The starting design is a nanobody that rests its CDR2 and CDR3 loops against a helical face of the ClpS core domain-containing adaptor protein from Planctomycetota.

Target sequence: MSQTIELPTETPARPSQAMPQWAVRLHNDNKNDMVFVVTALVQLVRLPAKDATERTLEAHNHGSAIIFQTHREHAELIQDQLQSKGLSATIEKN

Starting nanobody: QVQLQESGGGLVQPGGSLRLSCAASGTSSSFIVAGWYRQAPGKERELVASILPLDIKNYAESVEGRFTISRDNVKNTLYLQMNSLKPEDTAMYYCRDILSDSWGQGTQVTVSS

Here is the predicted structure of the unmutated complex.
């Protein structure tokens, strides 16, 4: 007889569908250099520095980038903080 | 906090070259987001060159094509190669670990005939 044990094929539904998500979008601008933008993402959003750099490059190359996803009130706070530093940030419902 | 020490400044003739070094001591990896700044007498301190993750480098217009920033993560050292130096480059040069907001004490670069 085979020794193979099959794992259950059904996976429980992931809870991500039960929690609405809001995204913070950073828009490219010509007023702030990349160092300033990356530093702001690391310090205010607490992104790892490599991720902050990747999102900043994405915004530069493609016009904008989603930099963080969270609940509405937290997304609004992040938007306000980034805007207070002169960055162009919006929020959107996923 | 990271402690930074610059070296390599000096007196050089126009058209000459200098290589600045900035050694970091203390905790942790340094120079993840880092830069070189300069301040000439009577002027504001200005960013000259910066380096980011993924080896992304940025330069002030006045030095682009002449200066090169680099780092050595093994030696925990930041470098500024300065070529084709001009009298306008005369300043005190400072390294900065930008994320920790740590500054060195500065090294003087003087470009004069």
């Amino acid at each position: 007889m085979s020794q193979t044990i099959e794992l259950p094929t059904e996976t429980p539904a992931r809870p991500s569908q039960a929690m609405p998500q809001w995204a913070v979008r950073l828009h490219n601008d010509n007023k702030n250099d990349m160092v300033f933008v990356v530093t702001a993402l690391v310090q205010l959003v607490r992104l790892p520095a490599k991720d902050a750099t990747e999102r900043t490059l994405e915004a530069h190359n493609h016009g904008s980038a989603i930099i963080f996803q969270t609940h509405r009130e937290h997304a609004e706070l992040i938007q306000d903080q980034l805007q207070s530093k002169g960055l162009s940030a919006t929020i959107e419902k996923n | 906090q990271v402690q930074l020490q610059e070296s390599g400044g000096g007196l050089v003739q126009p058209g000459g070259s200098l290589r600045l070094s900035c050694a970091a001591s203390g905790t942790s990896s340094s120079f993840i987001v880092a830069g070189w700044y300069r301040q000439a007498p009577g002027k504001e301190r200005e960013l000259v060159a910066s380096i980011l993750p993924l080896d992304i480098k940025n330069y002030a217009e006045s030095v682009e094509g002449r200066f090169t920033i680099s780092r050595d993560n093994v030696k925990n050292t930041l470098y500024l190669q300065m070529n084709s130096l001009k009298p306008e480059d005369t300043a005190m040069y400072y390294c900065r670990d930008i994320l920790s907001d740590s500054w060195g004490q500065g090294t003087q670069v003087t470009v004069s005939s």

Numbering runs sequentially along each chain, not by an antibody scheme. In CDR2, Leu52 lies against target Met34, Val35 and Val38, while Pro53, Leu54 and Ile56 cover target Ala49, Lys50, Thr53 and Leu57. In CDR3, Ile98 meets target Val35, and Leu99 meets target Thr39 and Val42.

All structures and outcomes here are computed, and binding was never measured. Each round mutates the nanobody and compares it with the reference, the best design so far.

## Round 1

Leu54 in CDR2 rests on target Lys50 and Thr53. What does Leu54Val do?

It is predicted to destabilize the complex. Valine only grazes target Lys50, probably because it is a carbon shorter and cannot reach across the helix surface.

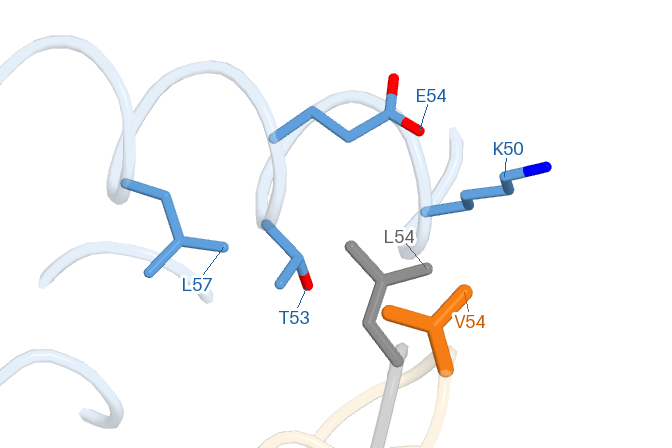
Leu54Val near target Lys50, Thr53, Glu54 and Leu57, with the old side chain gray, the new one orange and target residues blue. Throughout, dashed lines are the polar contacts of just the one model drawn; only those that persist from model to model count as bonds in the text.

## Round 2

In CDR2, Ser50 brushes target Val35 and Ile56 leans on target Leu57. How does Ser50Ala + Ile56Thr fare?

The pair is predicted to stabilize the complex and becomes the reference. Ala50 still brushes target Val35, and Thr56 lightly touches target Met34, Thr53 and Leu57. Leu54 gains target Glu54, while Leu52 loses target Met34. The smaller side chains may let the loop resettle, but neither mutation can be credited alone.

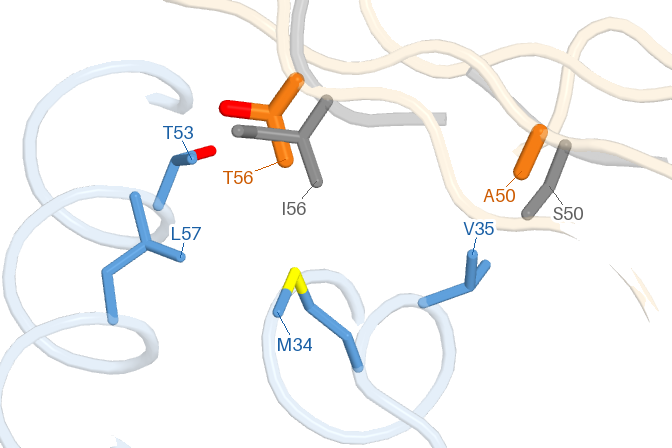
Ser50Ala + Ile56Thr, with target Met34, Val35, Thr53 and Leu57.

## Round 3

Ala50 makes only glancing contact with target Val35. What follows from Ala50Gly?

Predicted stability is about the same, so alanine stays. Gly50 remains near target Val35. Nanobody Val33, Leu47 and Leu52 pick up target Val38, Asp33 and Met34, respectively, but Leu99 loses target Val42, which may offset the gains.

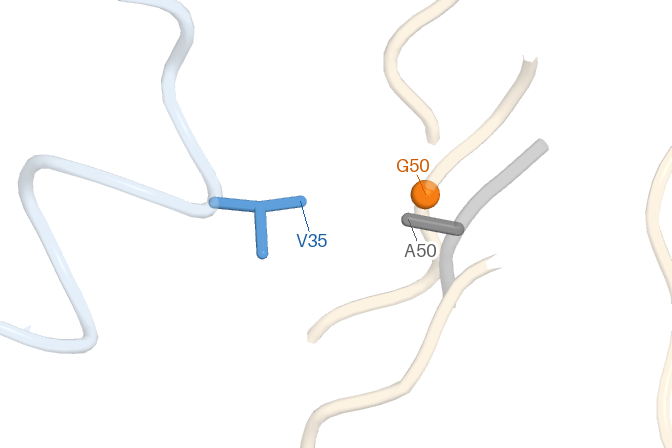
Ala50Gly beside target Val35.

## Round 4

Leu52 in CDR2 nestles against target Val35 and Val38. What is the effect of Leu52Tyr?

A large destabilization is predicted, and the model finds no reliable binding arrangement. A rigid aromatic ring likely fits poorly where leucine meets the two valines.

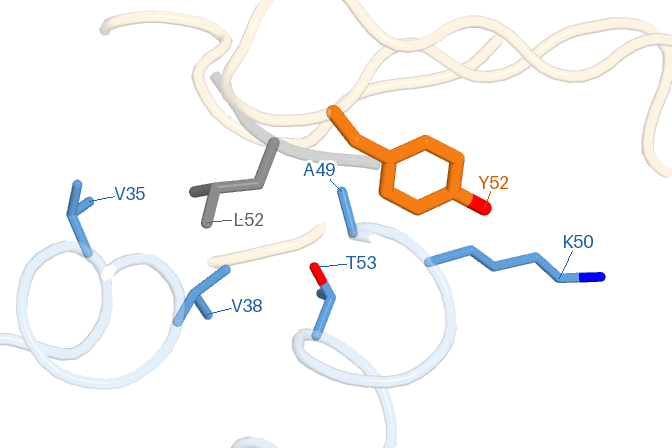
Leu52Tyr, with target Val35, Val38, Ala49, Lys50 and Thr53.

## Round 5

Leu54 now contacts target Lys50 and Glu54, and Leu99 in CDR3 contacts target Val42. What happens with Leu54Trp + Leu99Val?

Together they are predicted to destabilize the complex severely. Trp54 covers target Lys50, Thr53 and Glu54, but Val99 only skims target Val42 and Ala49. Leu52 and Ile98 lose target Val35 as other residues move onto it. Either a bulky ring or a shortened CDR3 side chain could be shifting the fit.

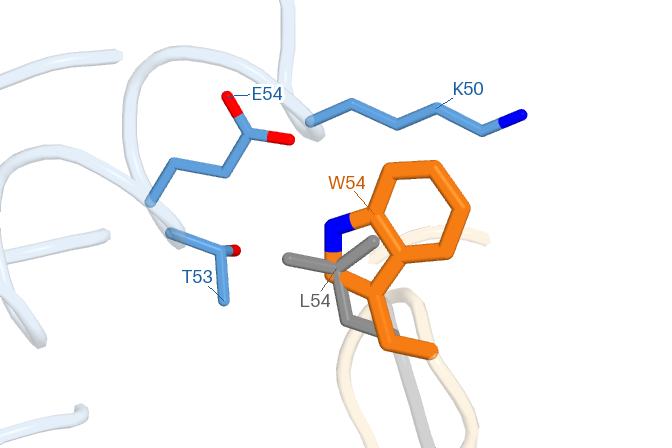
Leu54Trp, one of the two mutations, with target Lys50, Thr53 and Glu54.

## Round 6

Ile98 in CDR3 sits on target Val35. How does Ile98Phe compare?

This mutation is predicted to stabilize the complex and is carried forward. Phe98 spans target Val35 and Thr39, while framework Leu47 gains target Asp33 and Ala50 settles onto target Val35. The benefit may come from this broader reseating as much as from the ring itself.

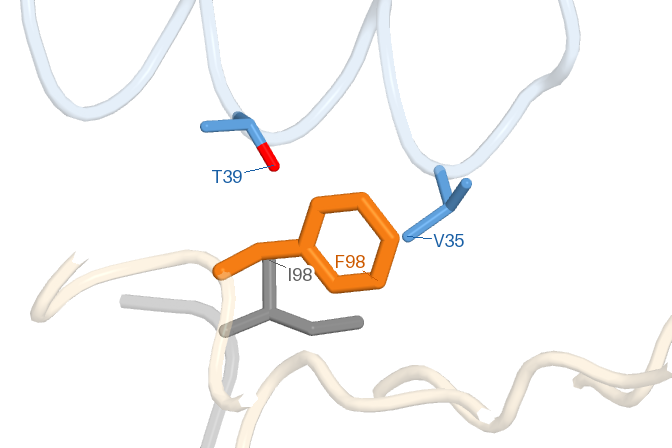
Ile98Phe, with target Val35 and Thr39.

## Round 7

Val33 in CDR1 lightly touches target Val35, Val38 and Thr39. What does Val33Ile change?

The predicted effect on stability is negligible, and valine stays. Isoleucine adds a faint contact with target Val42, while Pro53 loses target Thr53. There seems to be room for one more carbon, but little to gain from it.

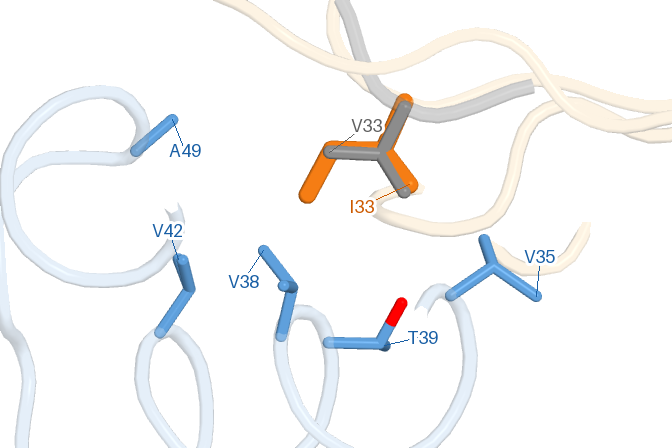
Val33Ile, with target Val35, Val38, Thr39, Val42 and Ala49.

## Round 8

With Phe98 in place, Ala50 presses on target Val35. What does Ala50Gly do in this setting?

Here it is predicted to stabilize the complex, and it joins the reference. Gly50 only brushes target Val35, and nanobody Val33 now lies snugly against that residue. Removing the methyl group may allow a closer approach. The same mutation was neutral beside Ile98, so its value appears to depend on the surrounding residues.

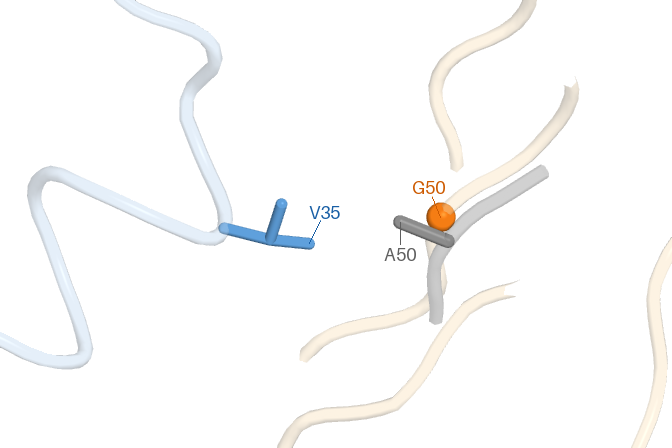
Ala50Gly beside target Val35.

## Round 9

Ser28 in CDR1 has no lasting contact with the target. What comes of Ser28Thr?

The complex is predicted to be about as stable as before, and serine is retained. Threonine makes no lasting contact either, so its extra methyl group probably has nothing on the target to act on.

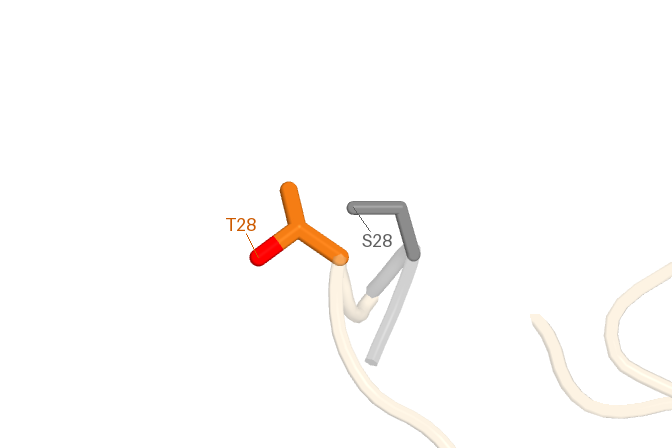
Ser28Thr, with no target residue close enough to draw.

## Round 10

Phe98 covers target Val35 and Thr39. What is the result of Phe98Ala?

Predicted stability hardly changes, and the reference keeps phenylalanine. Ala98 retains target Thr39, framework Tyr37 gains packing and a hydrogen bond with target Asp33, and Val33 gains target Val38. Meanwhile Leu54 loses target Thr53, and Leu99 loses its backbone hydrogen bond to target Gln43. These exchanges may balance, suggesting that the ring is dispensable in this setting.

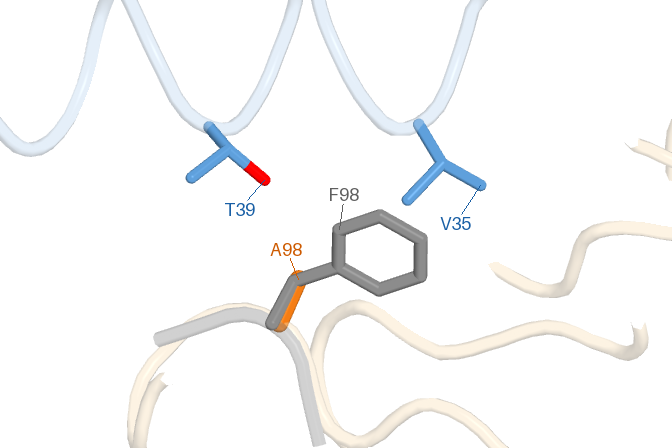
Phe98Ala, with target Val35 and Thr39.

## Round 11

Nanobody Val33 now rests on target Val35. How does the complex respond to Val33Phe?

The mutation is predicted to destabilize it greatly, leaving no dependable placement for the nanobody. A space that accepts valine or isoleucine is probably too tight for a phenyl ring.

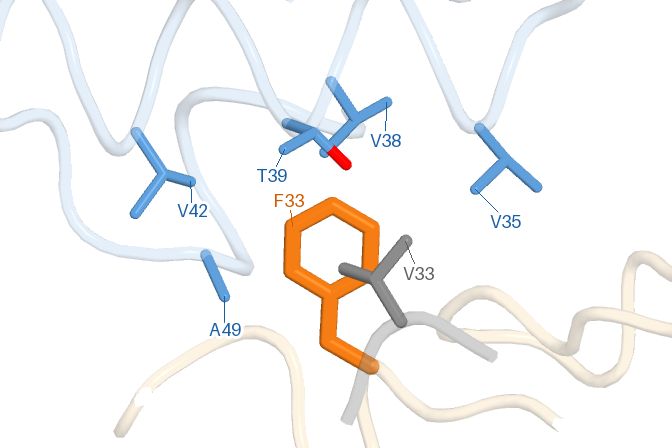
Val33Phe, with target Val35, Val38, Thr39, Val42 and Ala49.

## Round 12

Val33 contacts target Val35, while Leu99 lies on target Thr39 and Val42 and hydrogen-bonds through its backbone to target Gln43. What about Val33His + Leu99Tyr?

The prediction is a sharply destabilized complex with no well-defined arrangement. Both mutations bring rings with polar atoms to a largely nonpolar surface. Crowding or poor polar pairing could be responsible, at either position or both.

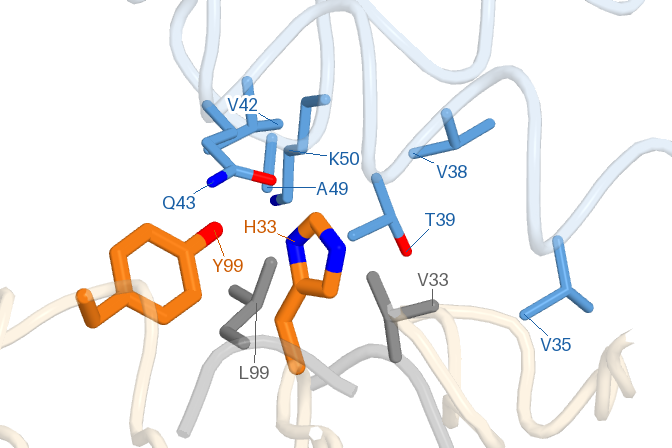
Val33His + Leu99Tyr, with target Val35, Val38, Thr39, Val42, Gln43, Ala49 and Lys50.

## Round 13

Ile51 in CDR2 has only marginal contact with target Val35. Where does Ile51Tyr lead?

No appreciable change in stability is predicted, so isoleucine remains. Tyr51 has the same marginal contact, and Leu54 loses target Thr53. The side chain probably points away from the interface, which would explain why a ring is tolerated.

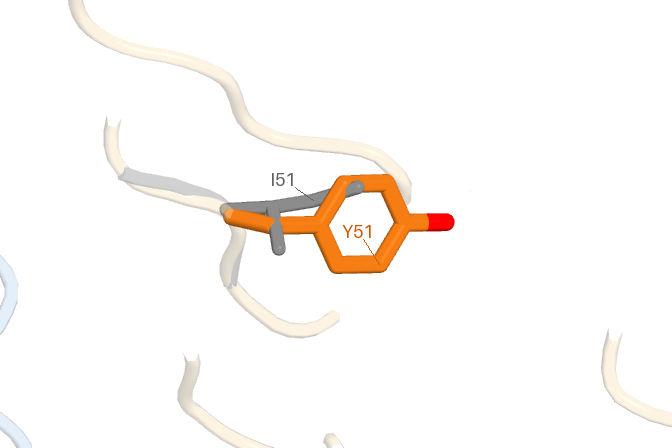
Ile51Tyr, with no target residue close enough to draw.

## Round 14

Leu52 contacts target Met34, Val35 and Val38, and Leu99 contacts target Thr39, Val42 and Gln43. How does Leu52Ile + Leu99Val turn out?

The combination is predicted to destabilize the complex heavily. Ile52 keeps all three partners and adds target Thr53, while Leu54 loses target Glu54. Val99 keeps the backbone hydrogen bond but no longer packs against target Thr39 or Val42. Valine's short reach is a plausible cause, as in round 5, though neither round isolates it.

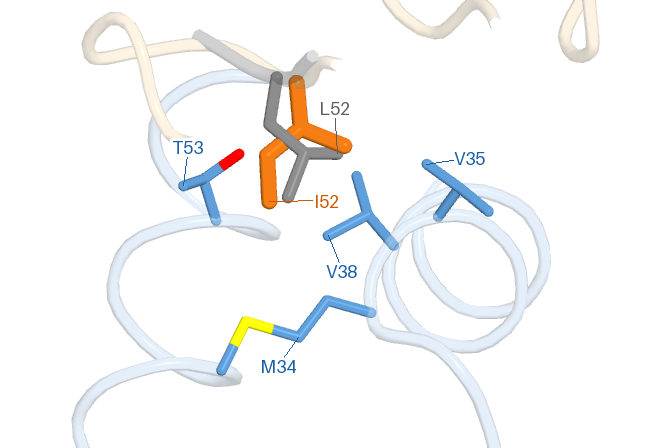
Leu52Ile, one of the two mutations, with target Met34, Val35, Val38 and Thr53.

## Round 15

Leu52 sits among target Met34, Val35 and Val38. What does Leu52Phe bring?

It brings a large predicted destabilization. Phe52 touches the same three residues, Thr56 gains target Leu57, and Leu54 loses target Thr53. These contacts hardly explain so large an effect. Since tyrosine also fared badly, the site may need leucine's size and shape as well as its hydrophobicity.

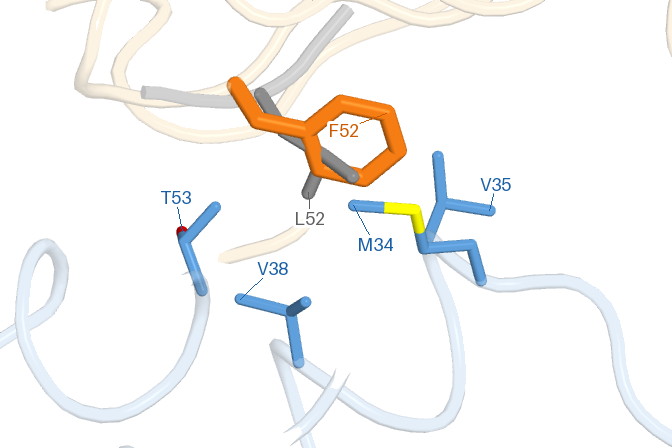
Leu52Phe, with target Met34, Val35, Val38 and Thr53.

## Round 16

Leu54 lies across target Lys50, Thr53 and Glu54, and Phe98 across target Val35 and Thr39. What is the outcome of Leu54Gly + Phe98Trp?

The complex is predicted to be strongly destabilized, with no trustworthy geometry. Glycine removes a side chain whose shortening was already costly in round 1, and tryptophan may crowd CDR3. Their shares cannot be separated.

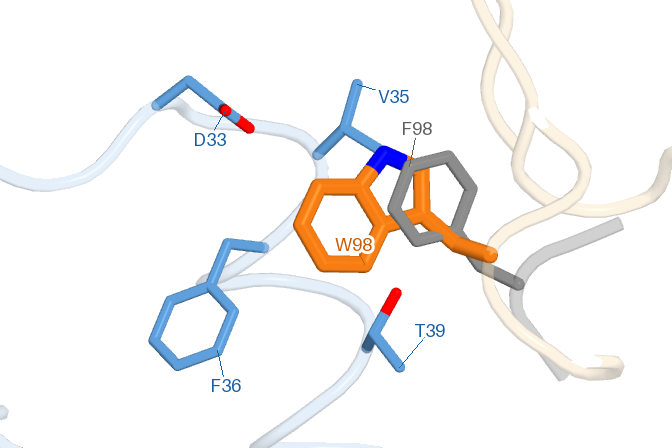
Phe98Trp, one of the two mutations, with target Asp33, Val35, Phe36 and Thr39.

## Round 17

Leu99 rests on target Thr39 and Val42, with its backbone hydrogen-bonded to target Gln43. What does Leu99Trp do?

It is predicted to destabilize the complex substantially. Trp99 keeps only target Val42, and the hydrogen bond disappears. Val33 also loses target Val35, and Leu54 loses target Thr53, suggesting that the large ring pries the nanobody out of position.

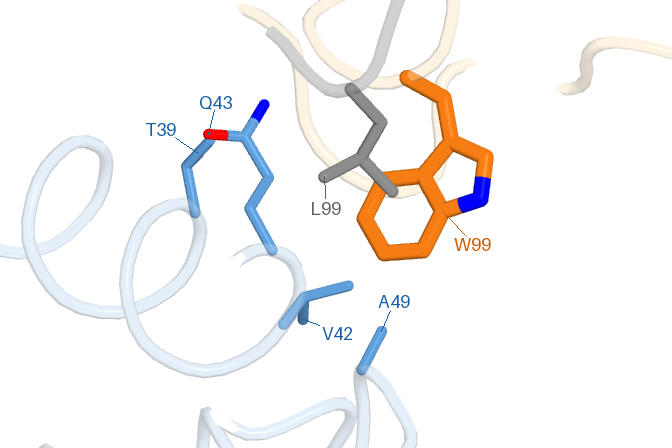
Leu99Trp, with target Thr39, Val42, Gln43 and Ala49.

## Round 18

Ile51 just grazes target Val35. How does Ile51Gly affect the complex?

Destabilization is predicted. Gly51 keeps the faint contact and Thr56 gains target Leu57, so the interface contacts offer no explanation. Because tyrosine is tolerated, a sizeable side chain here may support CDR2 from within the nanobody, whereas glycine leaves a cavity and a looser backbone.

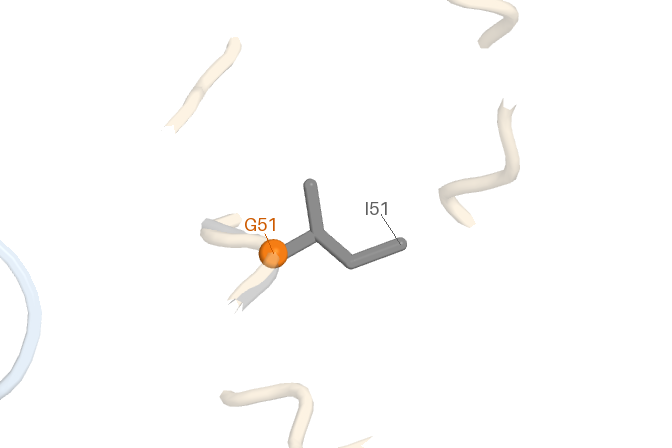
Ile51Gly, with no target residue close enough to draw.

## The resulting design

The best design is the reference from round 8, carrying Ser50Gly + Ile56Thr + Ile98Phe. It is predicted to form a far more stable complex than the starting nanobody, with a confidently modelled interface.

Final nanobody: QVQLQESGGGLVQPGGSLRLSCAASGTSSSFIVAGWYRQAPGKERELVAGILPLDTKNYAESVEGRFTISRDNVKNTLYLQMNSLKPEDTAMYYCRDFLSDSWGQGTQVTVSS

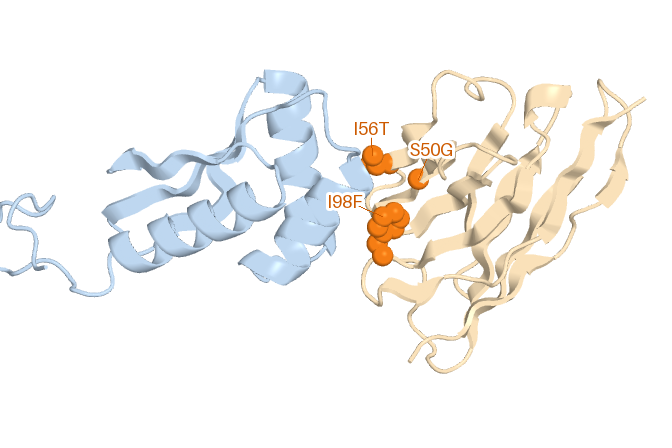
The whole final complex, with the target pale blue, the nanobody pale orange and side chains that differ from the start as orange spheres.

## What this target wants

The predictions favor medium-sized aliphatic side chains against the target's helices. Three nanobody leucines carry much of the interface: Leu52 on target Met34, Val35 and Val38; Leu54 on target Lys50, Thr53 and Glu54; and Leu99 on target Thr39 and Val42, with a backbone hydrogen bond to target Gln43. Pro53 adds packing on target Ala49, Lys50 and Thr53, while Leu47 and Asn58 contact target Asp33 and Met34, respectively.

Around target Val35, the predictions favor valine or isoleucine at nanobody position 33 and, alongside Phe98, glycine at 50. Phenylalanine improves on isoleucine at 98, although alanine does about as well once Gly50 is present. Thr56 is supported only as part of a pair. Position 51 appears to need bulk, and position 28 accepts serine or threonine.

The main things to avoid are aromatic rings at 33 and 52, tryptophan at 99, shortening Leu54 and glycine at 51. Valine at 99 is also suspect, though it was only tried in combination.